# Shaping a nanobody against a TetR regulatory protein

An arginine projects from a helix of the target, the regulatory protein TetR from Frankiaceae, amid acidic and hydrophobic neighbours. A 114-residue nanobody is modelled against this site. Every structure and binding outcome described here comes from computation, not measurement.

Target sequence: MGTLADVSGGVQTGSLRDDLVAWLNTVRRHSIQTLSGRIMPRLLAEKEDHPDLFETYRRQVMVPARDRVGMLLRDGIVSGELCPDIDIEMIIDMLIGSVAYWQYTGHSRDVSGSRVTGVVDTVLRGIRRRSGPGAAGVSATG

Starting binder: QVQLQESGGGLVQAGGSLRLSCAASGSISSIYSYGWYRQAPGKQREFVAISDRRGTNYAGSVKGRFTISRDNAKNTVYLQMNSLEPEDTAVYYCNVYVGSRDYWGQGTQVTVSA

Modelled complex:
Amino acid sequence: MGTLADVSGGVQTGSLRDDLVAWLNTVRRHSIQTLSGRIMPRLLAEKEDHPDLFETYRRQVMVPARDRVGMLLRDGIVSGELCPDIDIEMIIDMLIGSVAYWQYTGHSRDVSGSRVTGVVDTVLRGIRRRSGPGAAGVSATG
Amino acid sequence: QVQLQESGGGLVQAGGSLRLSCAASGSISSIYSYGWYRQAPGKQREFVAISDRRGTNYAGSVKGRFTISRDNAKNTVYLQMNSLEPEDTAVYYCNVYVGSRDYWGQGTQVTVSA
């Protein structure tokens, strides 16, 4: 019984941030530790040459990973933590794309968990609902 | 794989009510979340309402006036709009999240006259 299965649907830390970090670290570890994860950038680049193989990878790997983070982001919209007009698929692409870019450029093994945290924090800064009644109008200075 | 069709829009006088429906085709028994957005001419698409298993959230401008719901037996999402104002005039879009994808309808026009 994998630790991944235990985290997949049931971990409720009360923190969207921590859940996103845990999820993106799972993506990062997959990209380093599995053959399918390591060849994924090439498979995507050549998908028209291998349509059946690409579709298998999409269904078995890409869809489940995207579904989990999509649920987390949607939960954040419903709770009011996230701006409700964010482009969920674009945000998922930004998160996964960071790992894919590290793979493509040969940096995957040099990337630490703190880099993952930095990506998540940067994205959240851009999509969290702005709160603070009056704060922007009061503290604004010319 | 999921197609959405909104209906129920139209012209209504201020203070009136409309109920929008969004019928879904395909396999929607596992809809994770569903929502409504709207877009007035020359403006960005604006959030109206969203719901999932944890709860429901509304834009401040419609809270107390609009109610989102669904009927799983009919594969349909609803938006009940009461006390309509001219500022509610827009094209209303249904949105569902199923199987890691967002699906959107083509929209239905709501026009609220003064």
């Amino acid at each position: 019984m994998g630790t991944l299965a235990d985290v997949s649907g049931g971990v409720q830390t009360g923190s969207l941030r921590d859940d996103l970090v845990a999820w993106l670290n799972t993506v990062r570890r997959h990209s380093i530790q599995t053959l399918s994860g390591r060849i994924m950038p090439r498979l995507l680049a050549e998908k028209e040459d291998h349509p059946d193989l690409f579709e298998t990878y999409r269904r078995q790997v890409m869809v489940p990973a995207r579904d989990r983070v999509g649920m987390l982001l949607r939960d954040g919209i419903v709770s009011g933590e996230l701006c409700p007009d964010i482009d969920i698929e674009m945000i998922i692409d930004m998160l996964i794309g960071s790992v894919a870019y590290w793979q493509y450029t040969g940096h995957s093994r040099d990337v630490s968990g703190s880099r993952v945290t930095g990506v998540v924090d940067t994205v959240l800064r851009g999509i969290r609902r702005r709160s603070g009644p009056g704060a922007a109008g009061v503290s604004a200075t010319g | 794989q999921v197609q959405l069709q909104e209906s129920g829009g139209g012209l209504v006088q201020a203070g009136g009510s409309l109920r929008l429906s969004c019928a879904a085709s395909g396999s929607i028994s596992s809809i994770y979340s569903y929502g409504w957005y709207r877009q007035a001419p020359g403006k960005q698409r604006e959030f109206v309402a969203i719901s999932d298993r944890r709860g429901t959230n509304y834009a401040g401008s419609v809270k107390g006036r609009f109610t989102i719901s669904r009927d799983n037996a009919k594969n349909t999402v609803y938006l009940q709009m009461n006390s309509l104002e001219p500022e509610d005039t827009a094209v209303y879009y249904c949105n569902v999240y199923v199987g890691s994808r967002d699906y959107w309808g083509q929209g239905t026009q709501v026009t609220v006259s003064a």

Numbering runs sequentially along each chain, not by an antibody scheme. Initially, binder N95, Y97 and D102 in CDR3, the third binding loop, meet that arginine, target R74. CDR1 lies against target M71 and D75, CDR2 against target I77 and V78, and the framework against target P84.

Each candidate alters the best binder so far, called the reference, and is compared with it. Changes carry forward only where stated.

## 1. What does S33F+Y97I do?

Prediction: It ranks far worse, with no reliable pose. Binder S33 in CDR1 only grazes target R74, while the Y97 ring rests on target G70 and R74. Added bulk at 33 or loss of that ring could be responsible.

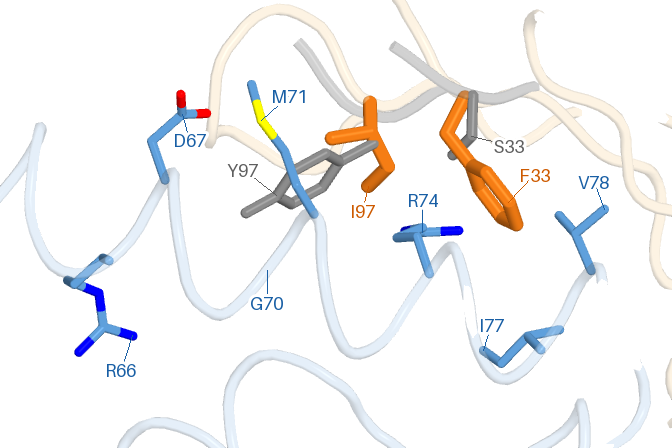
S33F+Y97I overlaid on the reference pose, with old side chains gray, new ones orange and target residues, including G70 and R74, blue. Throughout, dashed lines are the polar contacts of just the one model drawn; the discussion ignores those that don't recur across predictions.

## 2. How does S33Q+D102I fare?

Prediction: It scores below the reference, and its placement is uncertain. Isoleucine cannot keep the salt bridge from binder D102 to target R74, a plausible cost, though the longer side chain at 33 may contribute.

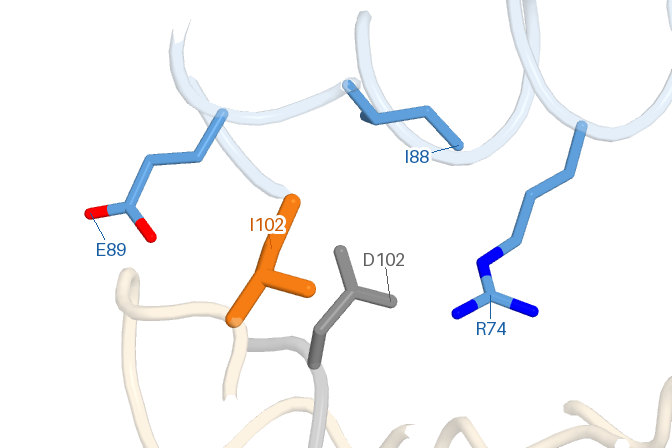
D102I beside target R74, I88 and E89.

## 3. What follows from G99S+S100G?

Prediction: This candidate ranks better and becomes the reference. In CDR3, G100 keeps the backbone hydrogen bond to target D67 but gives up serine's packing there, while S99 just brushes target V63 and D67. These contacts do not explain the gain.

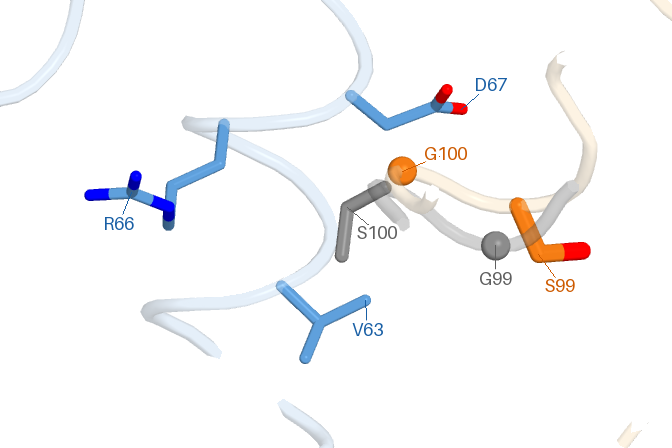
G99S+S100G near target V63, R66 and D67.

## 4. How does Y97F+R101F compare?

Prediction: The pair is expected to strengthen binding and is kept. Binder 97 loses its hydrogen bond to the backbone of target D67, but its ring now packs against target D67, I88 and I92 as well as G70 and R74. Binder F101 leans on target R66, where arginine had no lasting contact, and binder G100 gains a backbone hydrogen bond there. The hydrophobic isoleucines may suit a ring without a hydroxyl, although neither change is tested alone.

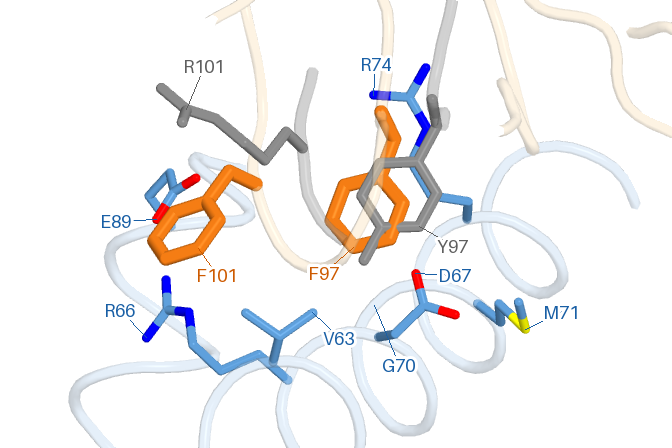
Y97F+R101F with target R66, D67, G70 and R74.

## 5. What about Y32Q+S33N?

Prediction: A much weaker binder is expected, and no dependable pose emerges. In the reference, binder Y32 covers target M71 and hydrogen-bonds to target D75, while binder S33 now hydrogen-bonds to target R74. The amides are polar too, but may lack the right shape.

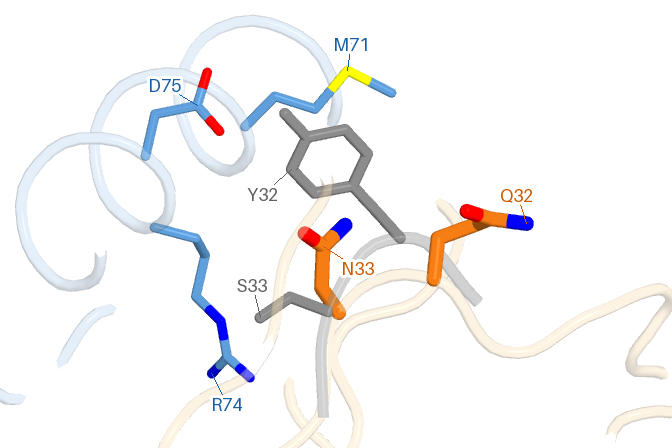
Y32Q+S33N overlaid on the reference pose near target M71, R74 and D75.

## 6. Where does G55I+V96Q rank?

Prediction: It ranks far worse and cannot be placed with confidence. Binder G55 in CDR2 and V96 in CDR3 hardly reach target V78 and R74, respectively, so contacts explain little. The nanobody's own conformation may suffer.

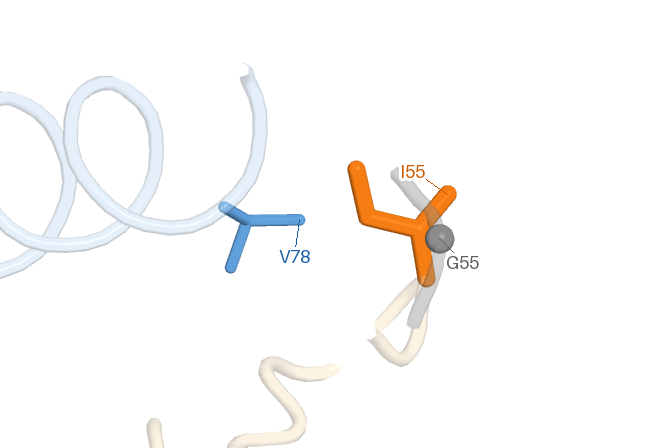
G55I beside target V78.

## 7. What happens with S33W+F97H?

Prediction: It scores far below the reference. Binder W33 lies against target R74 and I88 without serine's hydrogen bonds. Binder H97 hydrogen-bonds to target D67 but gives up most of phenylalanine's packing. The pose shifts and framework contacts with target P84 are lost, suggesting that the new rings fit the original arrangement poorly.

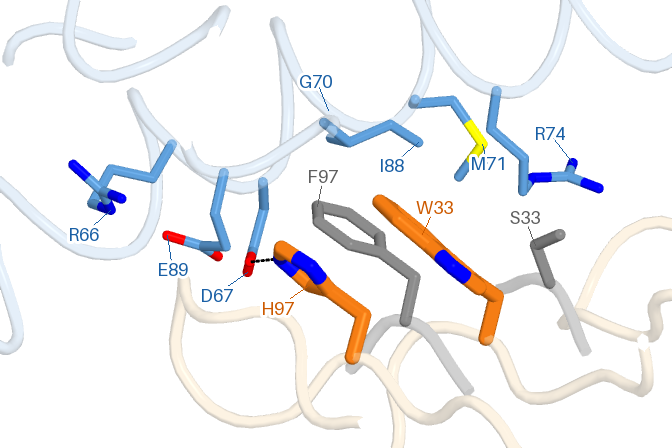
S33W+F97H among target D67, R74 and I88.

## 8. What does I50F+D52E do?

Prediction: Binding is expected to weaken greatly, with no trustworthy pose. Binder I50 in CDR2 nestles against target R74, I77 and V78, where a phenyl ring may not fit. Glutamate at 52 also retains a negative charge that, in the reference, sits near target D75.

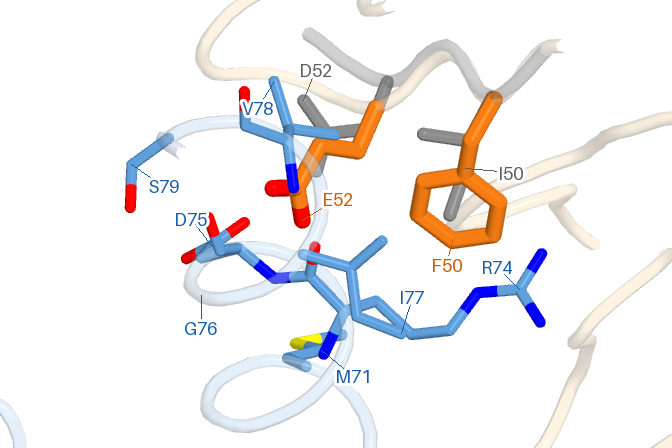
I50F+D52E overlaid on the reference pose by target R74, D75, I77 and V78.

## 9. How does G100S+D102S fare?

Prediction: This candidate ranks far worse. Binder S102 holds target R74 by a hydrogen bond instead of a salt bridge. Restoring serine at 100 removes a backbone hydrogen bond to target R66, and binder F101 loses its packing there. Either set of losses could matter.

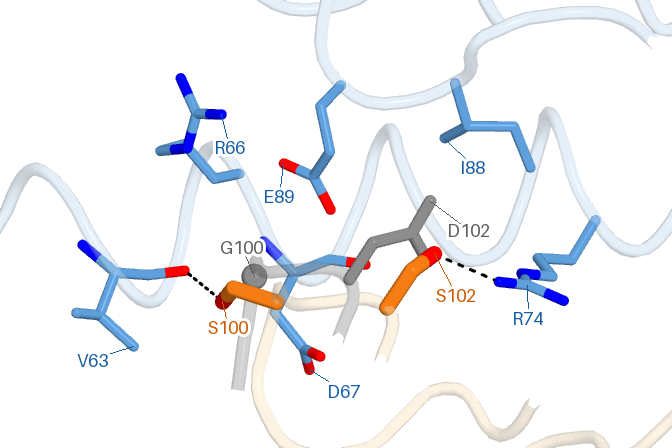
G100S+D102S with target R66, D67, R74 and E89.

## 10. What about I50D+F101H?

Prediction: It scores far below the reference, and its binding mode is unresolved. Aspartate at 50 would press a charge against hydrophobic target I77 and V78, probably at a cost. Histidine also replaces the phenyl ring resting on target R66.

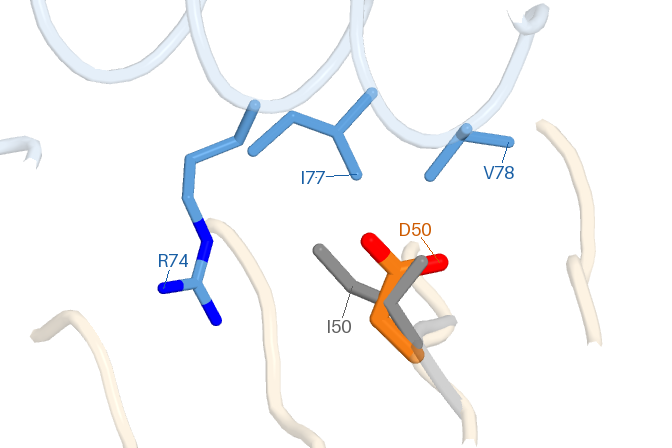
I50D overlaid on the reference pose near target R74, I77 and V78.

## 11. How does S33P+F97M compare?

Prediction: It is expected to be a far weaker binder, lacking a convincing pose. Proline has neither a hydroxyl nor a backbone NH, which may cost binder 33 its hydrogen bonds to target R74. Flexible methionine may also be a poor substitute for the broad, flat ring at 97.

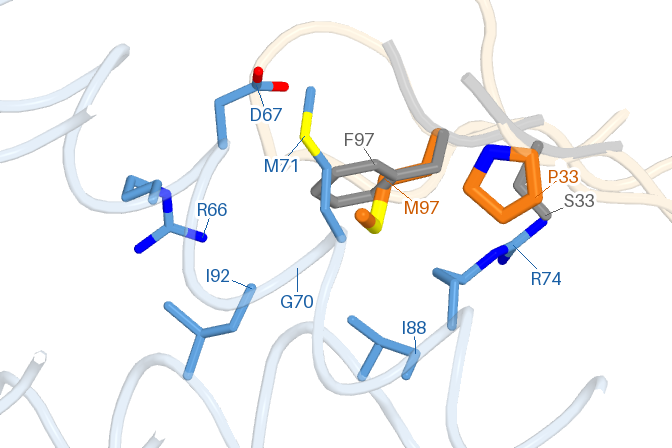
S33P+F97M overlaid on the reference pose among target G70, R74, I88 and I92.

## 12. What follows from D52T+D102E?

Prediction: It scores above the reference and replaces it. Binder T52 stays against target V78, adds packing on target R74 and hydrogen-bonds to target D75, where aspartate faced a like charge. Binder E102 preserves the salt bridge to target R74, though it lies near acidic target D87. Binder R54 loses its salt bridge to target D75. Relief of repulsion at 52 may outweigh these costs, but the two changes are not separated.

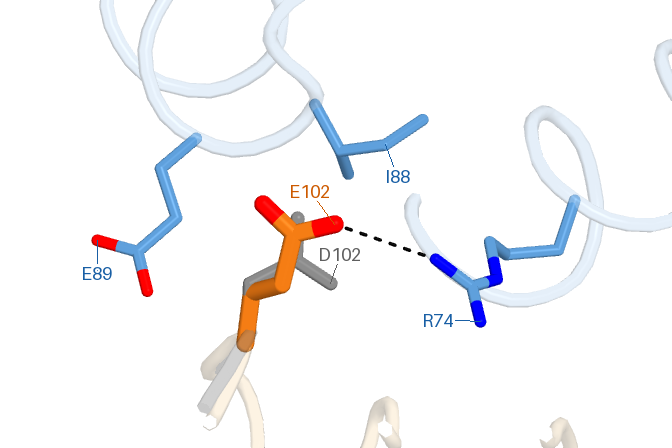
D102E beside target R74, I88 and E89.

## 13. Where does G35D+I50W rank?

Prediction: It ranks far worse, with no clear placement. Binder G35 in CDR1 scarcely meets target R74 and may have no room for a charged side chain. Tryptophan at 50, like phenylalanine earlier, may crowd target I77 and V78.

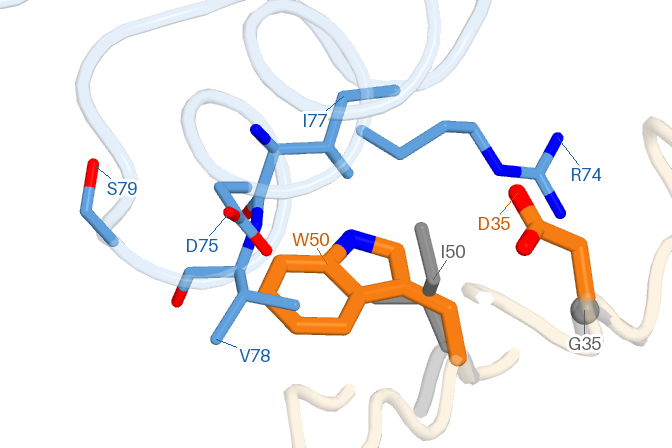
G35D+I50W overlaid on the reference pose near target R74, I77 and V78.

## 14. What happens with Y34W+T52K?

Prediction: The pair is predicted to weaken binding sharply, leaving the pose in doubt. Lysine replaces the threonine bonded to target D75 and could bring length and positive charge too near target R74. Binder Y34 in CDR1 has little target contact, so any effect there may be indirect.

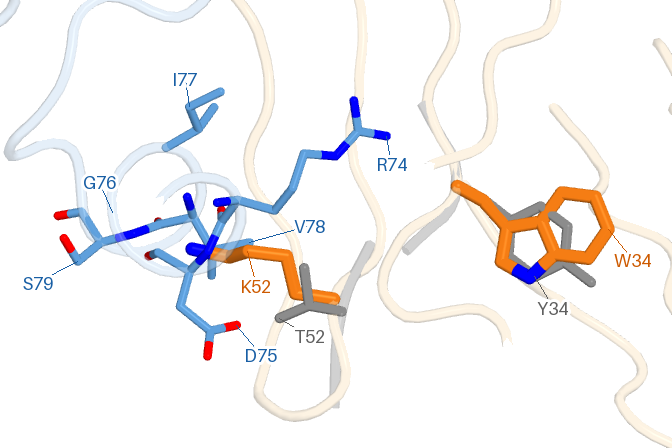
Y34W+T52K overlaid on the reference pose by target R74, D75 and V78.

## 15. What does Y32L+G100L do?

Prediction: It scores far below the reference. Binder L32 still touches target M71 but cannot make tyrosine's hydrogen bond to target D75. Binder L100 gains packing on target V63 and R66 while losing its backbone bond to the latter, and binder S33 loses contacts with target R74. The added hydrophobic contact apparently fails to compensate.

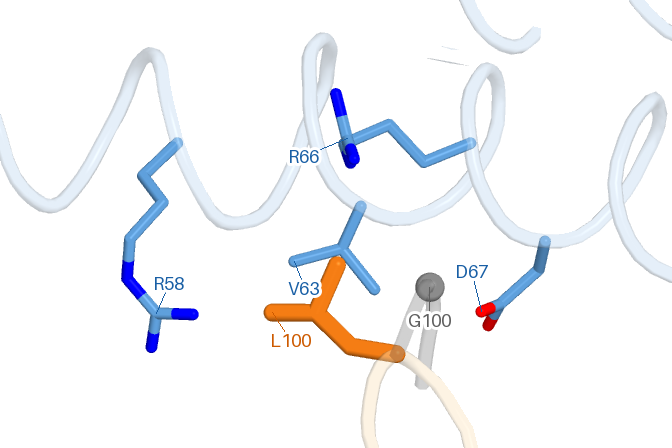
G100L near target V63, R66 and D67.

## 16. How does G55E+S99P fare?

Prediction: A much weaker binder is expected. Binder E55 reaches target V78 and S79, while binder P99 meets target M71 but loses serine's backbone hydrogen bond to target D67. The pose shifts, and binder S33 again loses contacts with target R74. Removing glycine or adding proline may distort these loops.

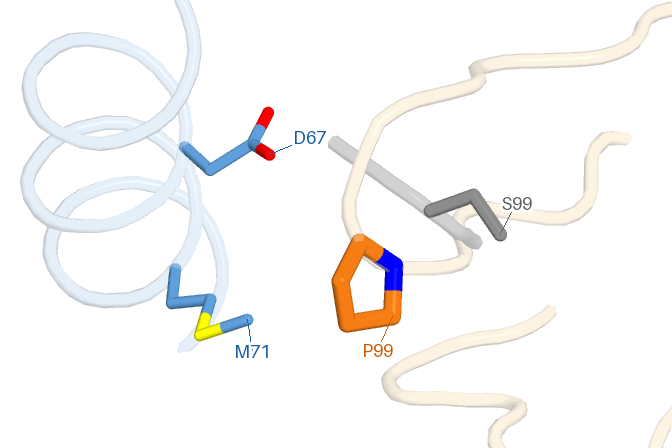
S99P near target D67 and M71, with the reference binder overlaid on the new pose.

## 17. How does T56I+F101Y compare?

Prediction: It ranks about the same, and the reference stays. Binder 56 in CDR2 only skims target V78 with either side chain. Binder Y101 rests on target R66 and E89 just as phenylalanine does, so the hydroxyl seems to add little.

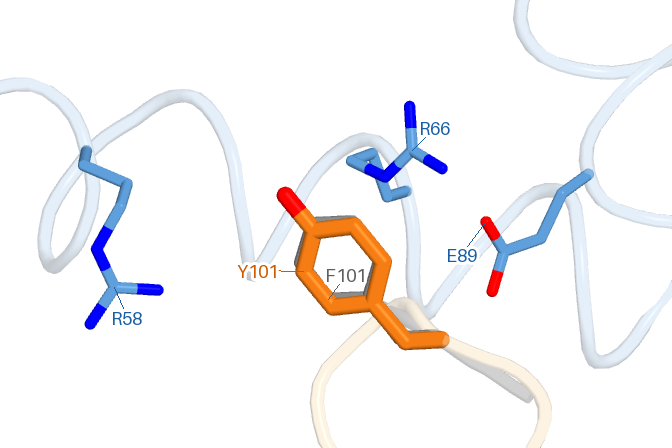
F101Y with target R58, R66 and E89.

## What does this target want from a binder?

The best design comes from candidate 12 and carries D52T+Y97F+G99S+S100G+R101F+D102E. It ranks far better than the start, and its interface is predicted with confidence.

Final binder: QVQLQESGGGLVQAGGSLRLSCAASGSISSIYSYGWYRQAPGKQREFVAISTRRGTNYAGSVKGRFTISRDNAKNTVYLQMNSLEPEDTAVYYCNVFVSGFEYWGQGTQVTVSA

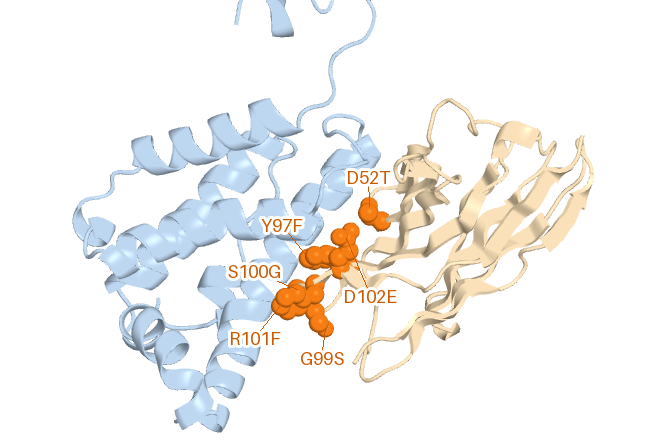
The whole final complex, with the target pale blue, the binder pale orange and side chains that differ from the start as orange spheres.

Because changes come in pairs, preferences at single positions are inferences. The predictions favor surrounding target R74 with a small serine at binder 33, a hydrogen-bonding asparagine at 95, phenylalanine at 97 and an acid at 102. They also favor binder Y32 and a small, neutral T52 bonding to target D75, with binder I50 covering target I77 and V78. Binder S99 and G100 offer backbone hydrogen bonds to target D67, phenylalanine or tyrosine at 101 covers target R66, and framework Y37 and F47 hold target P84.

The predictions argue against bulk or proline at binder 33, aromatic rings or an acid at 50, long charged residues at 52, and losing the ring at 32 or the charge at 102. They likewise discourage proline at 99 and replacing the glycines at 35, 55 and 100.